# Designing a nanobody against a thiamine-binding protein domain

A polar protein surface is already well served by water, so a binder must replace the hydrogen bonds it displaces while finding some nonpolar area to bury. The site studied here, on a thiamine-binding protein domain-containing protein from the Bacteroidota/Chlorobiota group, posed this problem: it was mostly helical and rich in acids and amides. All structures and outcomes below were computed, and none was tested by experiment.

Target sequence: MDEKVISAEVSFIPIETNNYFEDVNEVLQIIKNAGIQYEINSFSTIVFGEKTKVFGLLRTIFDAMDVNSKFILVAKISNTCGCKIKN

Starting nanobody: QVQLVESGGGSVQAGGSLRLSCAASGRSVSSLYMAWFRQAPGKERENVAVILKKSGLTYYAESVKGRFTISRDNAKNTVYLQMNSLKPEDTAVYYCAAVKGYIYSDFKPEDYDYWGQGTQVTVSS

Here is the predicted structure of the unmutated complex.
Amino acid sequence: MDEKVISAEVSFIPIETNNYFEDVNEVLQIIKNAGIQYEINSFSTIVFGEKTKVFGLLRTIFDAMDVNSKFILVAKISNTCGCKIKN
Amino acid sequence: QVQLVESGGGSVQAGGSLRLSCAASGRSVSSLYMAWFRQAPGKERENVAVILKKSGLTYYAESVKGRFTISRDNAKNTVYLQMNSLKPEDTAVYYCAAVKGYIYSDFKPEDYDYWGQGTQVTVSS
Repeated sequence: MDEKVISAEVSFIPIETNNYFEDVNEVLQIIKNAGIQYEINSFSTIVFGEKTKVFGLLRTIFDAMDVNSKFILVAKISNTCGCKIKN
Repeated sequence: QVQLVESGGGSVQAGGSLRLSCAASGRSVSSLYMAWFRQAPGKERENVAVILKKSGLTYYAESVKGRFTISRDNAKNTVYLQMNSLKPEDTAVYYCAAVKGYIYSDFKPEDYDYWGQGTQVTVSS
């Protein structure tokens, strides 16, 4: 059912924090351990995976960081990826 | 300046349980990325469990998922590894590890700056 590969460009923007880079690092660890393909660049991270996993990742990021921080989570989500899934 | 001391290892029959403790000093465990590793004879040291500094999210090696639980107690400045349904394959020296800053790799040993002395866990059939 959820075999379609979709993509999302995710930006995590901490606000009102003294620990900007630590917050970003925490989110990067969450993304890296989500079991889907990702590409990290200077401004954002692009993830590729099954629809359920990609939306699940966005929910996990929000819920995990919501307890101890203030942030803006920006996602551009496409029902296509224009990509090849690596192994 | 950060010191980690493991305890709670020992011998147990397959199917049994053990709880490992890692007492930290020098820094609060809440200011550290903490992990458990293990090393069986003739094998490379491998990550077993991780707890993230800010979110408290936990990650586990596939071989232990569902059986092991990492947790931390900030008041006691201690991290735990609850090991249930132990198998002979879990026999290893278990190490507590920590780093203050960033983790860039997939929780590999080179990400961690501070290590405990290790505690032996032996699971007999």

Residues are numbered sequentially along each chain, without an antibody numbering scheme. The nanobody met the target through Tyr33 in CDR1, residues 52 to 59 in CDR2 and residues 102 to 107 in CDR3. Every mutation was made in the nanobody, and each design was compared with the baseline, the best sequence up to that point.

## Design 1: Tyr104Asp + Phe107Ser

Computed binding was essentially unchanged by Tyr104Asp + Phe107Ser. Asp104 kept the backbone hydrogen bond that tyrosine had made with target Lys32, while Ser107 gave up the ring's contact with target Asn33. The starting sequence remained the baseline.

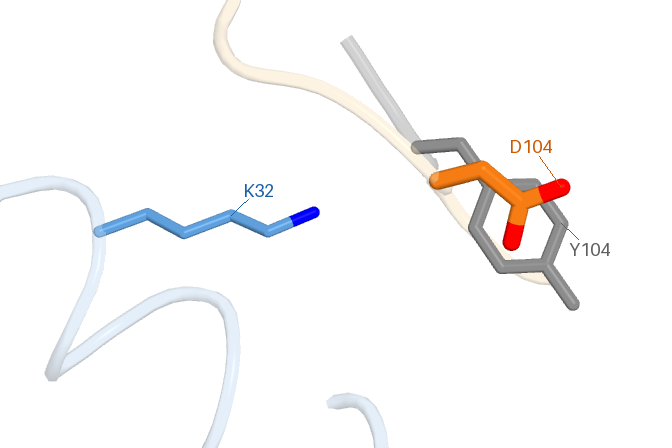
Tyr104Asp beside target Lys32, with the old side chain gray, the new one orange and the target blue. These views use one predicted model apiece and draw its polar contacts as dashes; only those that persist from model to model count as bonds in the text.

## Design 2: Tyr104Asp

Tyr104Asp alone was predicted to be neutral and was not kept. The aspartate only grazed target Gln29 and Lys32, which suggested that the tyrosine and its hydrogen bond had contributed little.

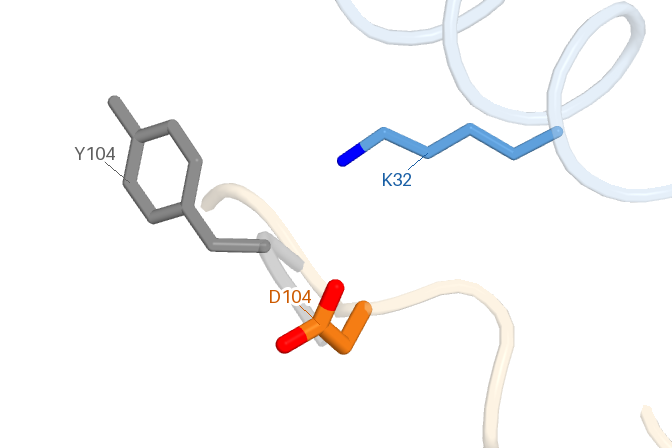
Tyr104Asp and target Lys32.

## Design 3: Leu52Asn + Phe107Ser

Leu52Asn + Phe107Ser was predicted to weaken binding greatly, and no reliable complex emerged. Leu52 had rested against target Glu26 and Gln29, whose methylene groups offer nonpolar surface. Since Ser107 had been tolerated in design 1, the short, polar Asn52 was the likelier cause.

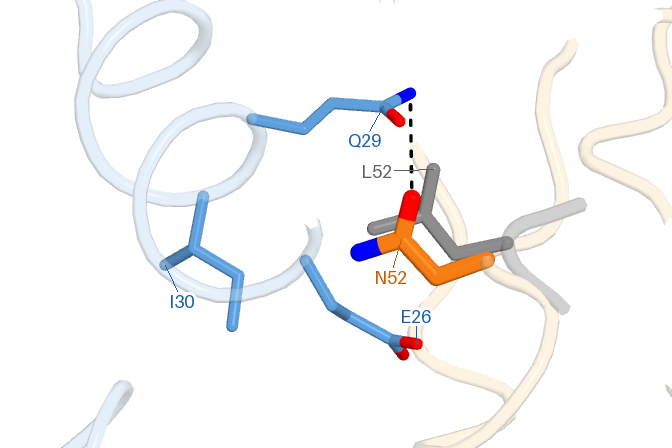
Leu52Asn with target Glu26, Gln29 and Ile30.

## Design 4: Leu57Gly + Ile103Val

Leu57Gly + Ile103Val brought a predicted loss and left the binding mode uncertain. Leu57 had covered target Ile30 and Ala64, a small hydrophobic patch, and Ile103 had lain against target Gln29. Both mutations removed nonpolar surface, so either could have been responsible.

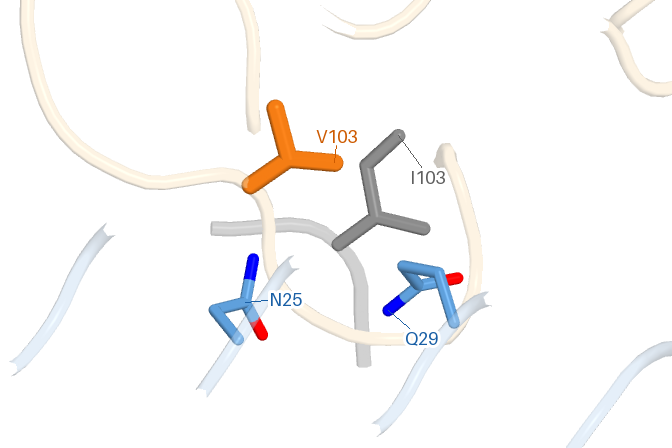
Ile103Val near target Asn25 and Gln29.

## Design 5: Tyr104Trp + Phe107Trp

Tyr104Trp + Phe107Trp left computed binding about level. Trp104 kept the bond to target Lys32 and reached Leu28, while Trp107 still touched target Asn33. Binder Lys54 gained contact with target Asn68, but binder Ile103 stopped packing against Gln29. The larger rings seemed merely to trade contacts, and the baseline stood.

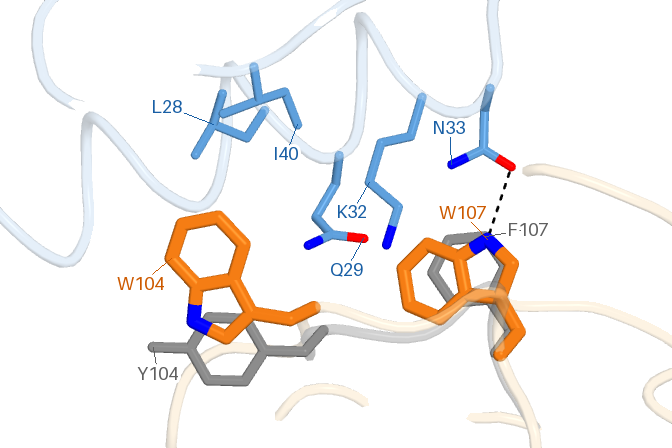
Tyr104Trp + Phe107Trp with target Leu28, Lys32 and Asn33.

## Design 6: Lys54Ser + Tyr102Trp

Computed binding went down with Lys54Ser + Tyr102Trp, and the nanobody could not be placed reliably. Lys54 had lain along target Glu22 and Glu26 and formed a salt bridge with Asp23; serine had neither the reach nor the charge for this. The larger Trp102 might also have fitted poorly against target Asn25.

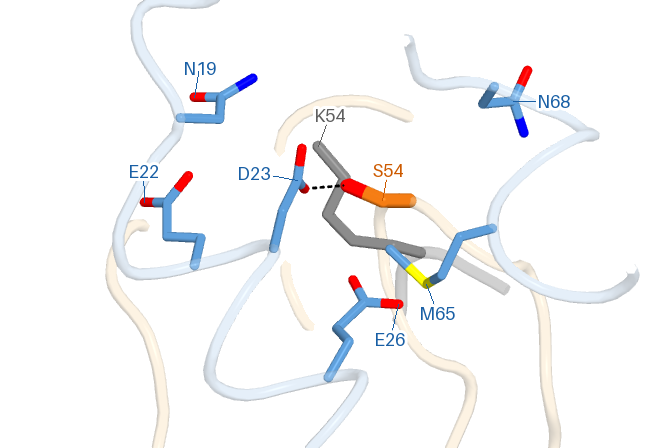
Lys54Ser with target Glu22, Asp23, Glu26 and Asn68.

## Design 7: Ser55Met + Tyr102Ser

Ser55Met + Tyr102Ser was predicted to be strongly deleterious. Ser55 had sat near target Ala64 and bonded to Glu26 through both backbone and hydroxyl. Methionine lacked that hydroxyl, and Ser102 lacked the ring that had covered target Asn25. No dependable structure showed which mattered more.

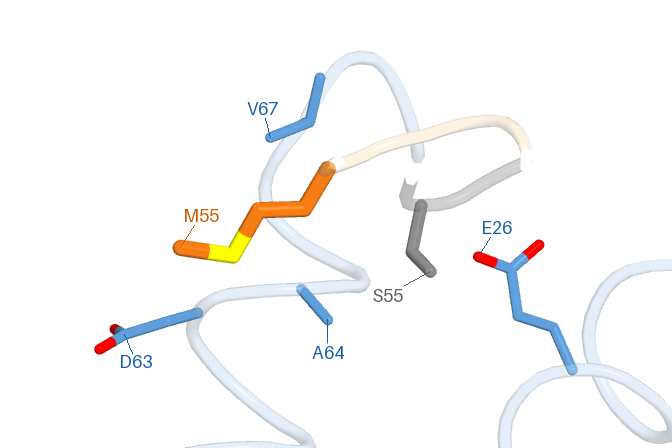
Ser55Met near target Glu26, Ala64 and Val67.

## Design 8: Lys53Tyr

Lys53Tyr was predicted to destabilize the complex, whose geometry became uncertain. Lys53 had formed a salt bridge with target Glu22, and an uncharged ring could not replace it. This single mutation pointed to the value of positive charge opposite the acidic end of the site.

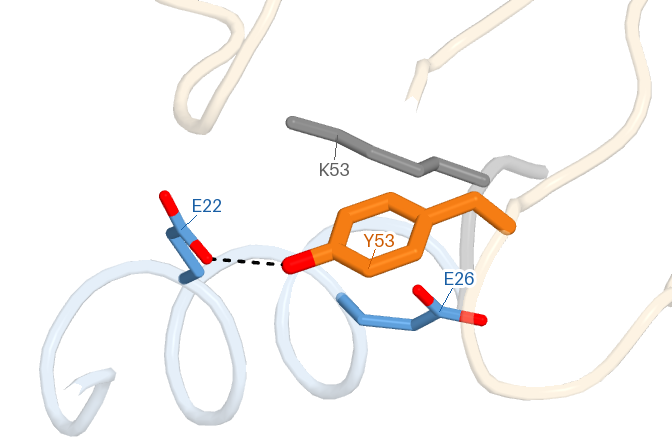
Lys53Tyr facing target Glu22 and Glu26.

## Design 9: Leu52Gln + Tyr59Arg

A large predicted loss followed Leu52Gln + Tyr59Arg, with no trustworthy binding mode. An amide again replaced the leucine beside target Glu26 and Gln29. Arginine displaced the ring lying against target Asn33 and might have been repelled by the neighboring Lys32. The two effects could not be separated.

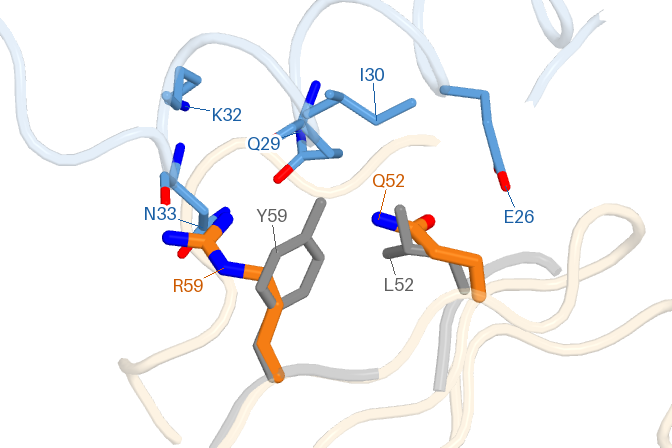
Leu52Gln + Tyr59Arg laid onto the earlier design's pose, with target Glu26, Gln29, Lys32 and Asn33.

## Design 10: Tyr59Lys + Ser105Ala

Computed binding fell sharply with Tyr59Lys + Ser105Ala, and the docking was again unreliable. Ser105 had only brushed target Gln29 and Lys32. Suspicion therefore fell on exchanging the ring against target Asn33 for a flexible cation, although Ala105 could have altered the loop.

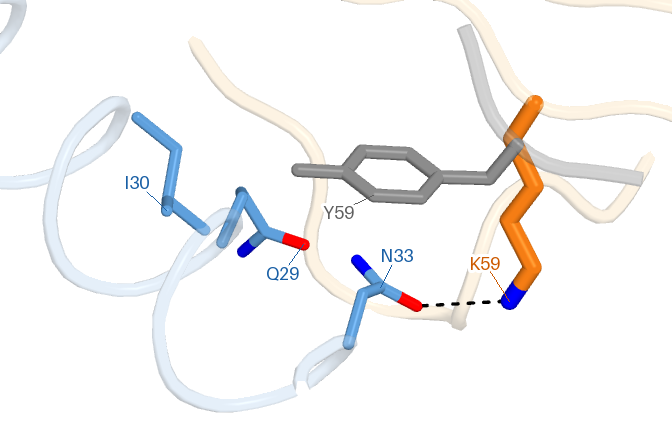
Tyr59Lys with target Gln29, Ile30 and Asn33.

## Design 11: Tyr102Ile + Tyr104Asp

Tyr102Ile + Tyr104Asp was predicted to strengthen binding and became the baseline. Ile102 contacted target Glu22 as well as Asn25, while Asp104 stayed at the fringe of Gln29 and Lys32. Binder Lys54 gained a salt bridge with Glu22, and binder Ile103 a backbone hydrogen bond with Asn25.

Because Tyr104Asp alone had been neutral, the gain probably depended on Ile102. Its compact, branched side chain may have let CDR3 settle closer to the helix.

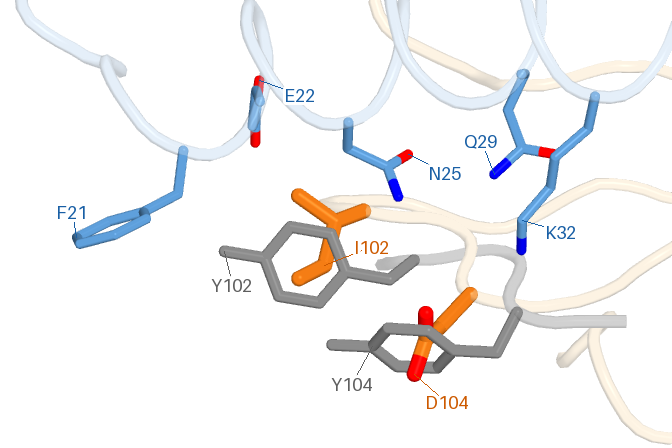
Tyr102Ile + Tyr104Asp with target Glu22, Asn25, Gln29 and Lys32.

## Design 12: Ser105Tyr + Phe107Ser

Against the new baseline, Ser105Tyr + Phe107Ser was predicted to be deleterious. Tyr105 reached target Lys32 and Tyr38, and binder Tyr33 gained a hydrogen bond to Asn25. However, position 107 left target Asn33, and binder Ile102 left Glu22. The new ring may have shifted the loop at the expense of existing packing.

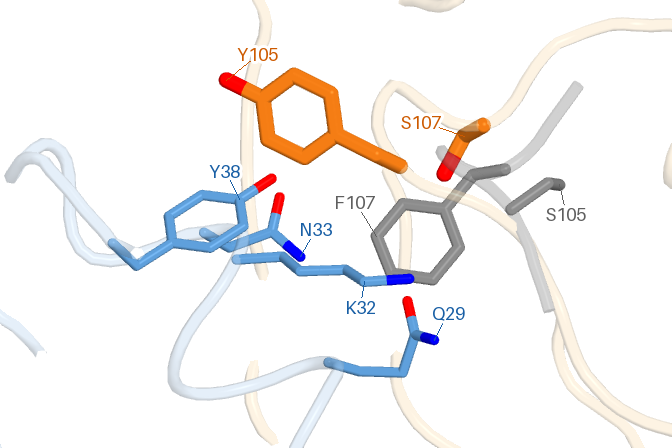
Ser105Tyr + Phe107Ser near target Lys32, Asn33 and Tyr38.

## Design 13: Ser55Lys + Phe107Thr

Ser55Lys + Phe107Thr was predicted to destabilize the complex severely. Lys55 stretched across target Ala64, Met65 and Val67, bonding to the last one's backbone, but lost serine's side-chain bond to Glu26. Thr107 made no lasting contact, and binder Lys54 lost its bridge to Glu22. Hydrogen bonds appeared at binder Tyr33, Lys53 and Asp104, so the contacts did not readily explain the size of the loss.

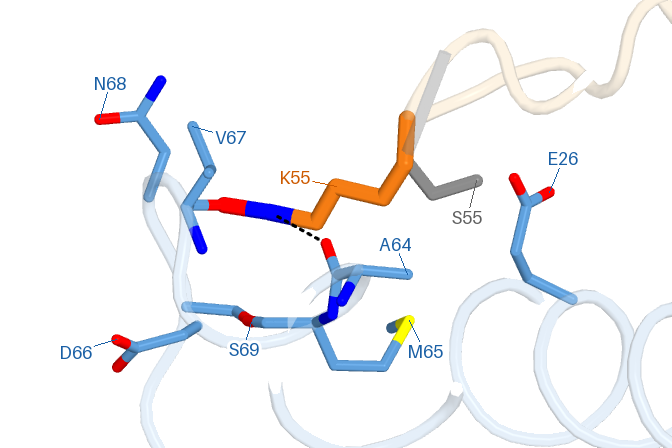
Ser55Lys with target Glu26, Ala64, Met65 and Val67.

## Design 14: Ile103Val

Computed binding went down with Ile103Val alone. Valine kept the backbone bond to target Gln29 but lost the packing against it and the bond to Asn25. Binder Lys54 and Ile102 also lost their contacts with target Glu22. One extra carbon apparently helped seat the whole loop.

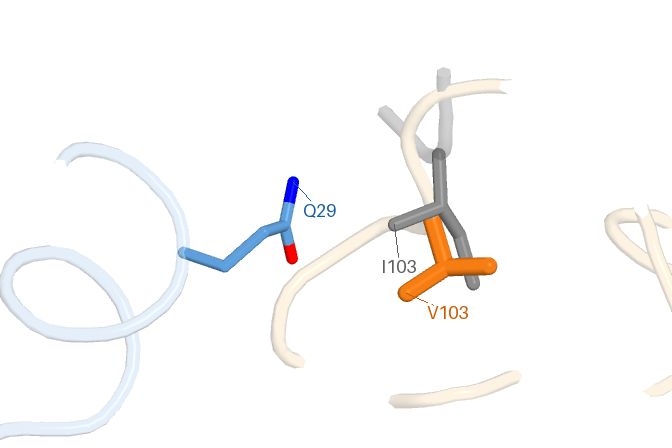
Ile103Val at target Gln29, with the old binder laid onto the new pose.

## Design 15: Lys53Glu + Ser55Ile

Lys53Glu + Ser55Ile gave a large predicted loss and no credible docked structure. Glu53 put a negative charge where lysine had paired with target Glu22, and Ile55 removed the hydroxyl bonded to target Glu26. Both repulsion and an unsatisfied carboxylate were plausible causes.

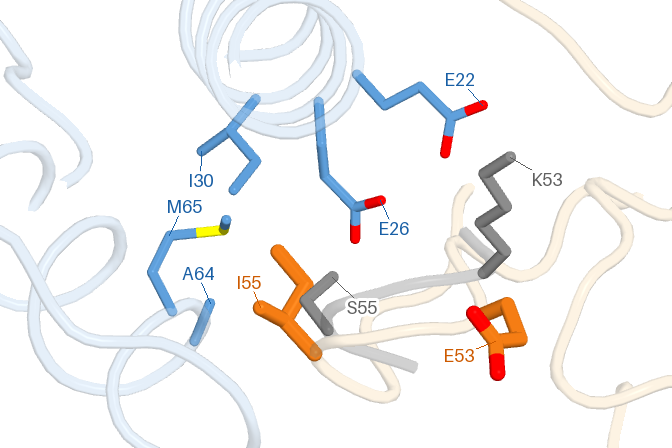
Lys53Glu + Ser55Ile laid onto the earlier design's pose, with target Glu22, Glu26 and Ala64.

## Design 16: Tyr33Val

Tyr33Val was predicted to weaken binding. Valine could not reproduce the hydrogen bond to target Glu26, and CDR2 adjusted: Lys54 traded its bridge to Glu22 for contact with Asp23 and Asn68, while Leu57 left Ala64. The tyrosine seemed to help position the neighboring loop.

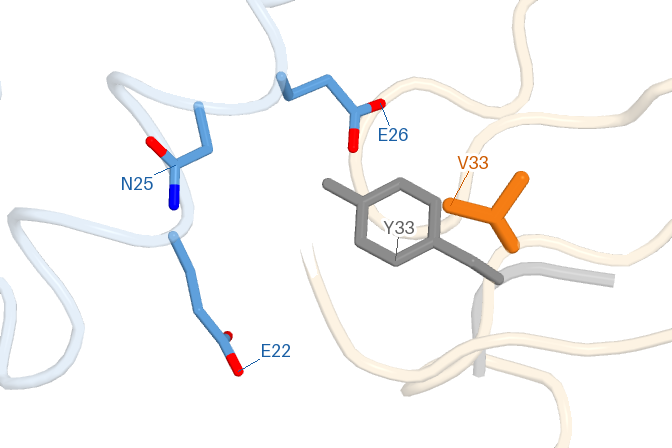
Tyr33Val with target Glu22, Asn25 and Glu26.

## Design 17: Phe107Ser

Phe107Ser alone produced a predicted gain and was adopted. Ser107 had no persistent contact where phenylalanine had touched target Asn33. Yet binder Tyr33 now bonded to target Asn25, and binder Asp104 made backbone bonds with Gln29 and Lys32. Removing the ring may have let CDR3 relax against the helix.

This result implicated Tyr105 in the loss of design 12. The benefit also seemed to depend on Ile102, since design 1, which lacked it, had been neutral.

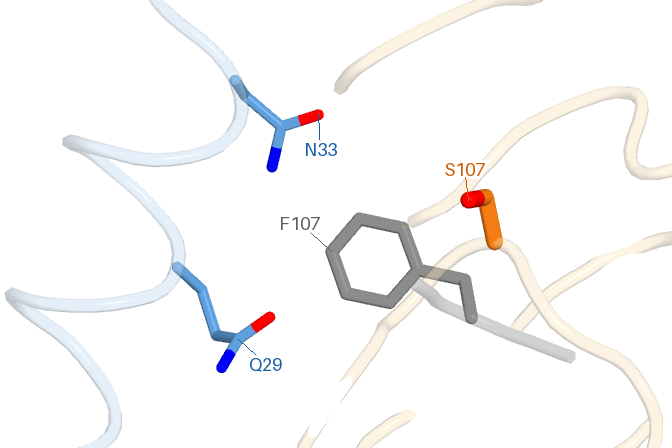
Phe107Ser near target Gln29 and Asn33.

## The resulting nanobody

Design 17 was the best overall, carrying Tyr102Ile + Tyr104Asp + Phe107Ser. Its computed binding was far stronger than that of the start, although confidence in the modelled interface was only moderate. In that model, binder Asp104 also formed a salt bridge with target Lys32, and binder Asp106 bonded to Asn33.

Final sequence: QVQLVESGGGSVQAGGSLRLSCAASGRSVSSLYMAWFRQAPGKERENVAVILKKSGLTYYAESVKGRFTISRDNAKNTVYLQMNSLKPEDTAVYYCAAVKGIIDSDSKPEDYDYWGQGTQVTVSS

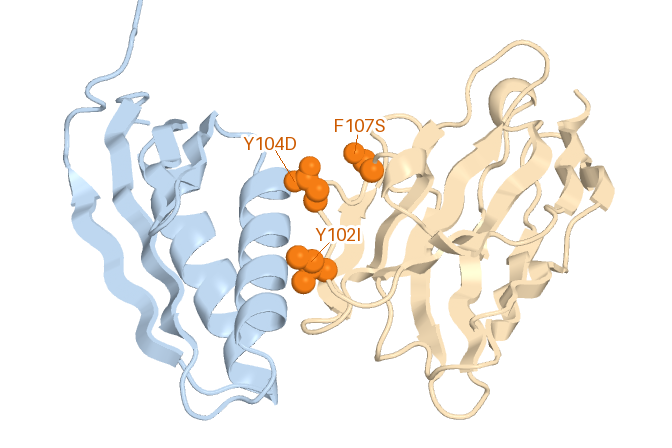
The final complex, with the target pale blue, the binder pale orange and the mutated side chains as orange spheres.

## What this target wants from a binder

The predictions favored meeting the target's acids with lysines at binder positions 53 and 54, facing Glu22 and Asp23, and with hydroxyls at Tyr33 and Ser55, both bonded to Glu26. They also favored keeping Leu52 against Glu26 and Gln29, Leu57 over Ile30 and Ala64, and Tyr59 beside Asn33. Of these positions, only 33 and 53 were tested singly.

In CDR3, the predictions favored isoleucine at both 102 and 103, lying along target Glu22, Asn25 and Gln29. Position 104 was permissive, and serine suited 107 once Ile102 and Asp104 were present.

The changes to avoid, on this computed evidence, were removing the charge at 53, replacing Tyr33 with valine, shortening Ile103 and placing a bulky ring at 105. Amides at 52, larger residues at 55 and cations at 59 appeared only in pairs with large predicted losses, and so also warranted caution.